Fitting a nanobody to a bacterial DUF2442 protein

A protein surface that mixes charged and hydrophobic groups sets a binder two tasks at once: to cover nonpolar atoms, and to compensate any polar group that it deprives of water. Here a nanobody faces that problem on a bacterial DUF2442 domain-containing protein. All the structures and binding effects described come from computation, not from measurement.

Target sequence: MVEVNKAKYLGDYVINLSFNNGRSGNVNLEESLFNDKRAAFAVLRDKSEFSKFKVEHSTLVWGDEFELAAEYLFFLAFKDDPELQDQFKAWGYVA

Starting nanobody: EVQLVESGGGTVQPGGSLRLSCEVSGTSFNFNYAGWDRQAPGKQRELVATISIFGATNYADSVKGRFAISRDKDKNTVYLEMNNLKPEDTAVYYCDVEFFWKIRSGDSYSWGQGTQVTVSS

Backbone model:
Amino acid sequence: MVEVNKAKYLGDYVINLSFNNGRSGNVNLEESLFNDKRAAFAVLRDKSEFSKFKVEHSTLVWGDEFELAAEYLFFLAFKDDPELQDQFKAWGYVA
Amino acid sequence: EVQLVESGGGTVQPGGSLRLSCEVSGTSFNFNYAGWDRQAPGKQRELVATISIFGATNYADSVKGRFAISRDKDKNTVYLEMNNLKPEDTAVYYCDVEFFWKIRSGDSYSWGQGTQVTVSS
């Protein structure tokens, strides 16, 4: 099971994440945040509000309202890692 | 605006097959889990099958070995192949997604109108 251990804000919509398997990587959440058309997410598009994330329940959480799936964060962090492409294929994330 | 549209239902004889489709529109391919639920008249809604972003699948015991869930990232579509259908499989089938971004106050998935599957002898 993928778990986020630590998170460090790098500015804009970029966060460095450390996972329970010992890997660390950067995720850029801009595209997913702005592509989600549900009106509630407008508040998180403000960078000052976005920067208020914390690690709870082994993933990223904003206040008591918004949460990301840890599996998605892991994929975003390592999607271009050539050592993981066969694993992502086996998991159904890539072709 | 995110929309789920189920299709592919119909009437078949016992032992028949159907393939359900769920098209997700209004967003990029950004859901954590996708799945199928069903509800027969007078019964509670039950989970049939799920597929995670990692490709892990899960099935209700009553359909294991007969149903297969899959997805097509390019078409933003989730499928349920149903084989060896039984009268007990008669229900409205609903597509269900859980997005990567969850709203705790009331929105962990989106649903459509469903598609009717009827298995009759």

Residues are numbered sequentially along each chain, not by an antibody convention. The starting nanobody cannot be placed on the target with confidence.

The first step, F29I/K102R/R104L, is expected to help, and gives the best design so far. A defined complex emerges in which Arg102 and Leu104 of CDR3 form main-chain hydrogen bonds with target Glu67 and Glu65, respectively. Arg102 also makes a salt bridge to Glu67, and Leu104 lies along target Asp64 to Glu67. Ile29 in CDR1 finds no steady partner. Pairing with this acidic strand plausibly explains the gain, though no mutation is isolated.

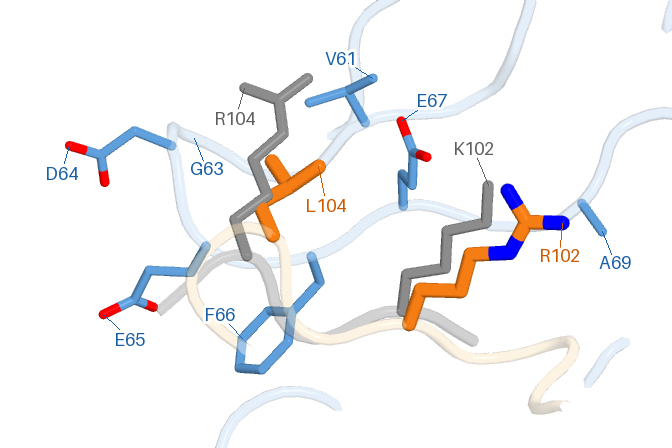
R104L and K102R beside target Glu65, Phe66 and Glu67, with old side chains in gray, new ones in orange and target residues in blue. Each close-up shows one of several predicted models, with close polar atoms joined by dashes; a bond that most other predictions lack is treated as absent in the text.

G26Y/S52V/F100Y is expected to hurt and is dropped. Beforehand, binder Gly26 bonds to the backbone of target Lys37, binder Ser52 grazes target Gly92 and Tyr93, and binder Phe100 rests against target Ala69 and Tyr72. Afterwards no reliable complex is predicted, so the cause stays open.

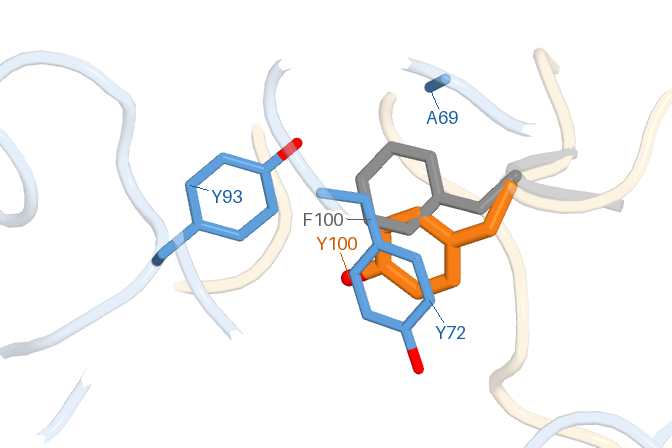
F100Y with target Ala69, Tyr72 and Tyr93.

In CDR3, F99H/F100N is also expected to hurt. The phenylalanines lie against target Arg38, Ala69 and Tyr72, and with both replaced the nanobody's position becomes uncertain. Making these neighbours polar together may sacrifice too much nonpolar contact.

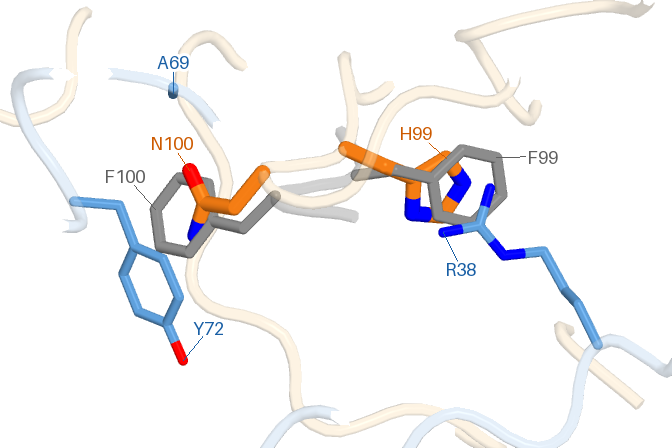
F100N and F99H with target Arg38, Ala69 and Tyr72.

F54Y, in CDR2, is expected to make little difference and is not kept. The ring stays against target Phe75 while exchanging target Tyr93 for Lys79, apparently an even trade.

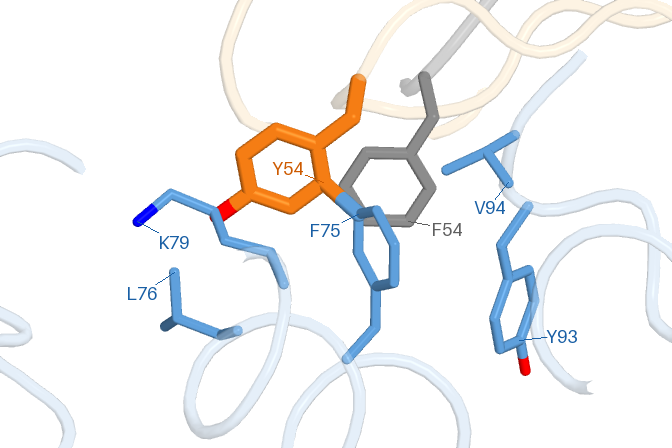
F54Y with target Phe75, Lys79 and Tyr93.

S28T/I103E/L104G is expected to hurt badly, and leaves no well-defined complex. Binder Ser28 only brushes target Asn35, but binder Ile103 covers target Phe41 and Phe66. Glutamate would bring a charge to these rings, near an already acidic strand, while glycine at 104 removes a packing side chain and loosens the paired backbone. Either could account for the loss.

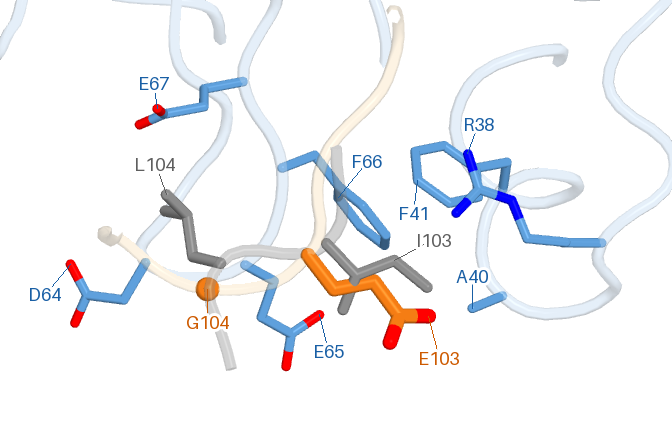
L104G and I103E with target Phe41, Glu65, Phe66 and Glu67.

The next step, G26I/I53L/F100Y, is expected to hurt. It alters binder Ile53 and Phe100, which both touch target Tyr72, and the binding geometry becomes unclear. As in the second step, Gly26 is replaced and Tyr100 introduced in the nanobody, so their effects cannot be separated.

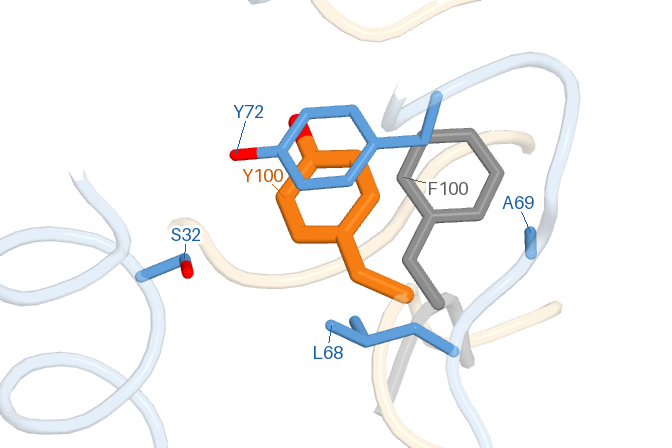
F100Y with target Ser32, Leu68, Ala69 and Tyr72.

With A56I/I103V/L104P, binding is expected to be severely hurt, and no dependable arrangement remains. Proline lacks an amide hydrogen and fits poorly into strands, so it may disrupt the pairing of binder residue 104 with target Glu65. The shorter valine may also cover target Phe41 and Phe66 less well.

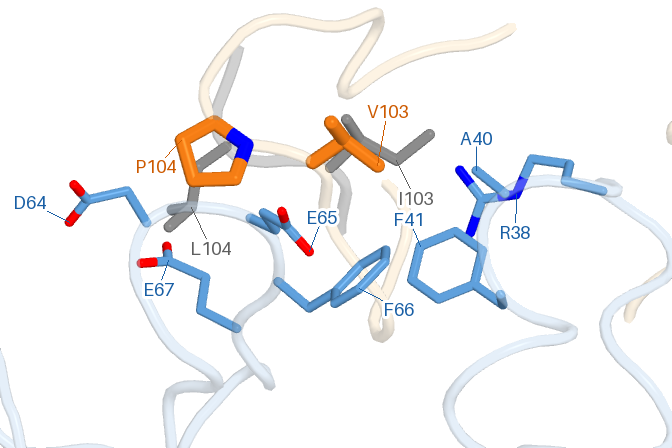
L104P and I103V with target Phe41, Glu65 and Phe66.

G26P/T27Y, in CDR1, is expected to hurt. Binder Gly26 bonds to the backbone of target Lys37, and binder Thr27 skims target Asn35 and Asp36. The mutant cannot be placed reliably, perhaps because a rigid proline and a bulky ring keep CDR1 from following this target loop.

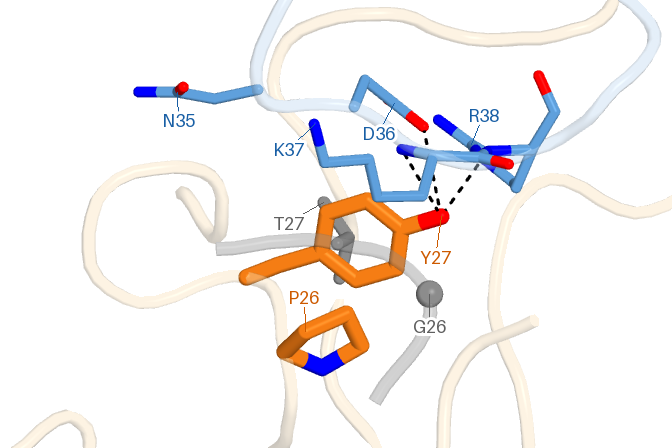
T27Y and G26P with target Asn35, Asp36, Lys37 and Arg38.

A56Y/W101S is expected to hurt greatly. Binder Ala56 hardly meets the target, whereas Trp101 of CDR3 fills a pocket lined by target Leu29, Leu33, Phe41, Leu44, Trp62 and Leu68, and hydrogen-bonds to target Ser32. Serine cannot fill that space, which is the likelier reason that the complex loses definition.

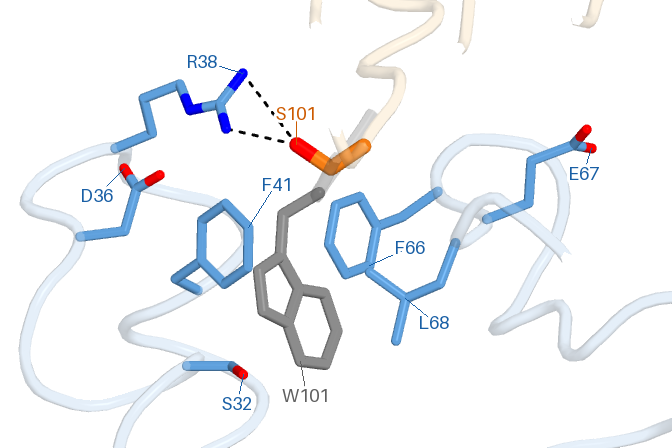
W101S with target Ser32, Phe41 and Leu68.

N30Y/I103L is expected neither to help nor to hurt, so the design from the first step stands. Binder position 30 has no lasting contact either way. Leucine covers target Phe41 and Phe66 as isoleucine does, and the salt bridge from binder Arg102 to target Glu67 disappears without evident net cost.

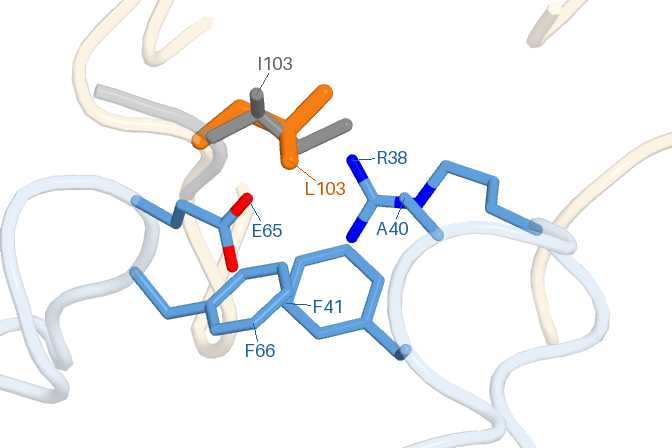
I103L with target Phe41 and Phe66.

A56G/G106E is expected to help, and both mutations are carried forward. Gly56 in CDR2 lightly touches target Val94 as well as Gly92 and Tyr93, while position 106 in CDR3 still has no steady partner. Binder Ile103 gains contact with target Arg38, and binder Arg102 loses its packing against target Glu67. These small shifts do not clearly explain the gain.

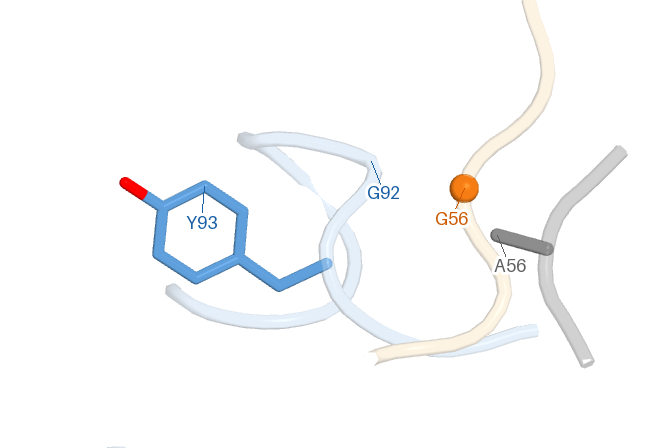
A56G with target Gly92 and Tyr93.

Y33N, a lone mutation in CDR1, is expected to help and joins the best design so far. Neither side chain holds a contact with the target, yet binder Phe54 now reaches target Tyr72, and binder Phe100 reaches target Leu29 and Ser32. The effect appears indirect: a smaller residue may let the neighbouring loops settle closer.

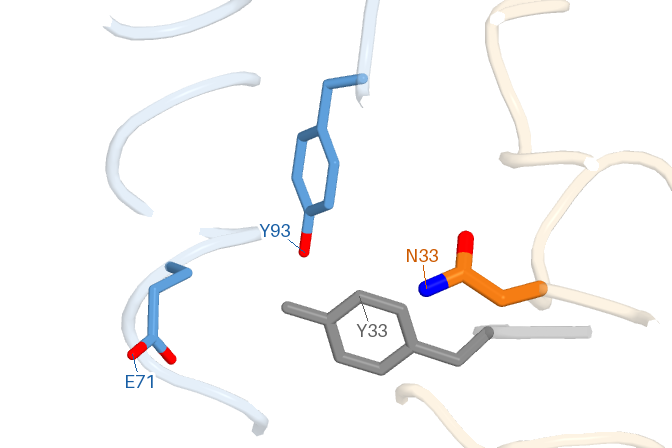
Y33N with target Glu71 and Tyr93.

S52T/F100W/L104F is expected to hurt, and is set aside. All three enlarged residues keep their hydrogen bonds, and Phe104 adds contact with target Val61. Binder Trp100, however, gains target Leu76 while giving up packing against Leu29, Leu68, Ala69 and Leu73, and binder Thr27 loses its hydrogen bond to target Asp36. The extra bulk may disturb how the loops sit.

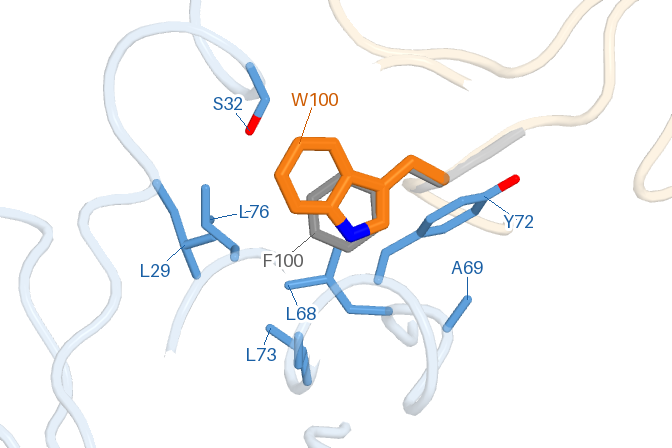
F100W with target Leu29, Ser32, Tyr72 and Leu76.

Together, I53A/F100N are expected to help, and both are kept. Binder Ala53 now only grazes target Tyr72. Binder Asn100 retains the main-chain bond to target Ala69 and packing against Ala69 and Tyr72, but sheds the ring's other contacts. Lost contacts do not explain a gain, although relief of crowding around Tyr72 might. The earlier setback with F99H/F100N may therefore reflect the histidine or the different surrounding sequence.

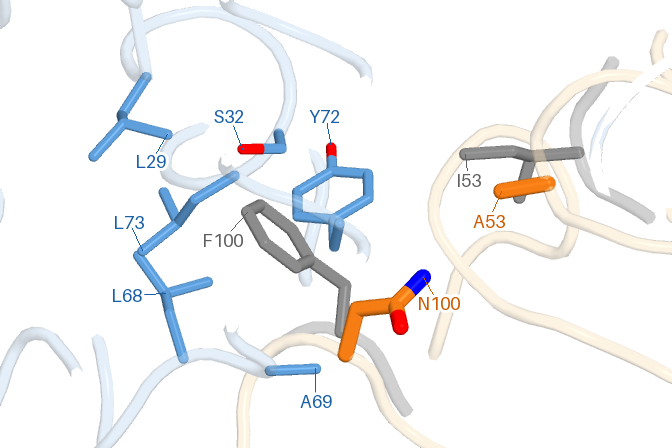
F100N and I53A with target Leu68, Ala69 and Tyr72.

T27L/F31L/S52N is expected to hurt. Binder Leu27 lacks the hydroxyl of threonine and loses the bond to target Asp36. Binder Leu31 no longer reaches target Asn35, and binder Asn52 still bonds to target Tyr93 but stops packing against it. A main-chain bond from binder Gly26, by now directed to target Arg38, also goes. New packing by binder Ala53 and Ile103 seems too little to compensate.

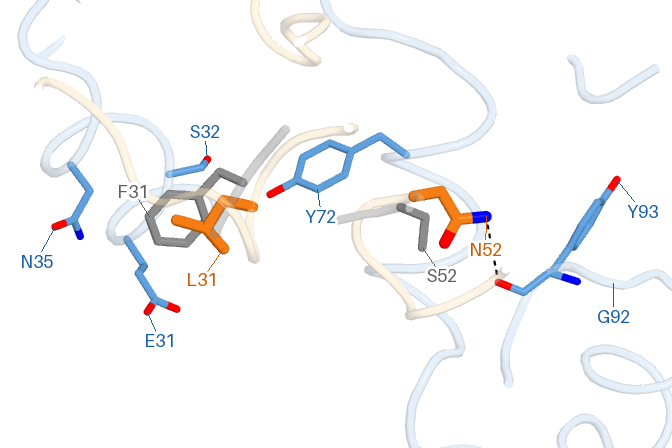
F31L and S52N with target Glu31, Ser32, Asn35 and Tyr93.

A53I/R102K is expected to hurt sharply and is discarded. Binder Ile53 regains contact with target Tyr72. Binder Lys102 keeps the main-chain bond to target Glu67 but loses the salt bridge and the packing against Glu67 and Ala69, and binder Gly26 lets go of target Arg38. Arginine's broad guanidinium group may suit this site better than an amine, but the salt bridge was lost harmlessly with N30Y/I103L, and Ile53 may share the blame.

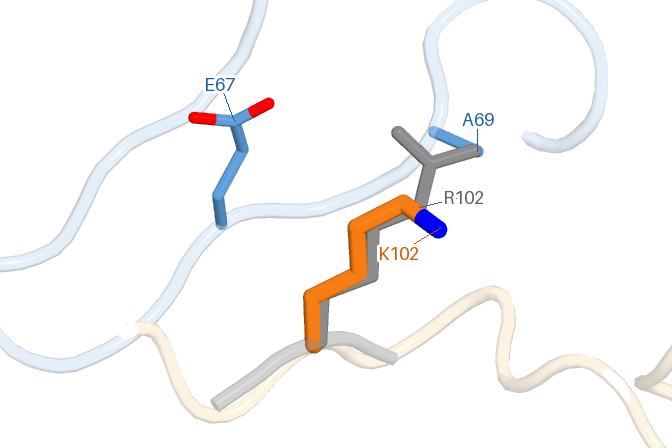
R102K with target Glu67 and Ala69.

The best design overall carries F29I/Y33N/I53A/A56G/F100N/K102R/R104L/G106E. Its interface is modelled with confidence, and it is predicted to bind far better than the starting nanobody.

Final sequence: EVQLVESGGGTVQPGGSLRLSCEVSGTSINFNNAGWDRQAPGKQRELVATISAFGGTNYADSVKGRFAISRDKDKNTVYLEMNNLKPEDTAVYYCDVEFNWRILSEDSYSWGQGTQVTVSS

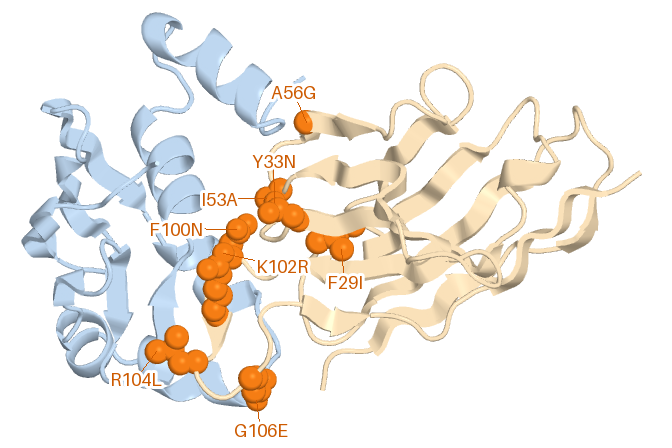
The final complex, with the target in pale blue, the nanobody in pale orange and side chains that differ from the start as orange spheres.

The predictions favor an interface carried by CDR3. In the binder, this means Trp101 in the hydrophobic pocket, Arg102 against target Glu67, isoleucine or leucine at 103 over target Phe41 and Phe66, and Leu104 along the acidic strand, secured by main-chain bonds to target Glu65, Glu67 and Ala69. Binder Phe99 lies against target Arg38, while position 100 needs no ring, at least when paired with Ala53.

Around this core, they favor binder Gly26, Thr27 and Phe31 facing the target stretch from Glu31 to Arg38, an aromatic residue at 54 against target Phe75, and small residues at binder positions 33, 52, 53 and 56. The things to avoid, inferred mostly from combined mutations, are a small residue at binder position 101, lysine at 102, a negative charge at 103, glycine or proline at 104, replacing Gly26, and a ring larger than phenylalanine at 100.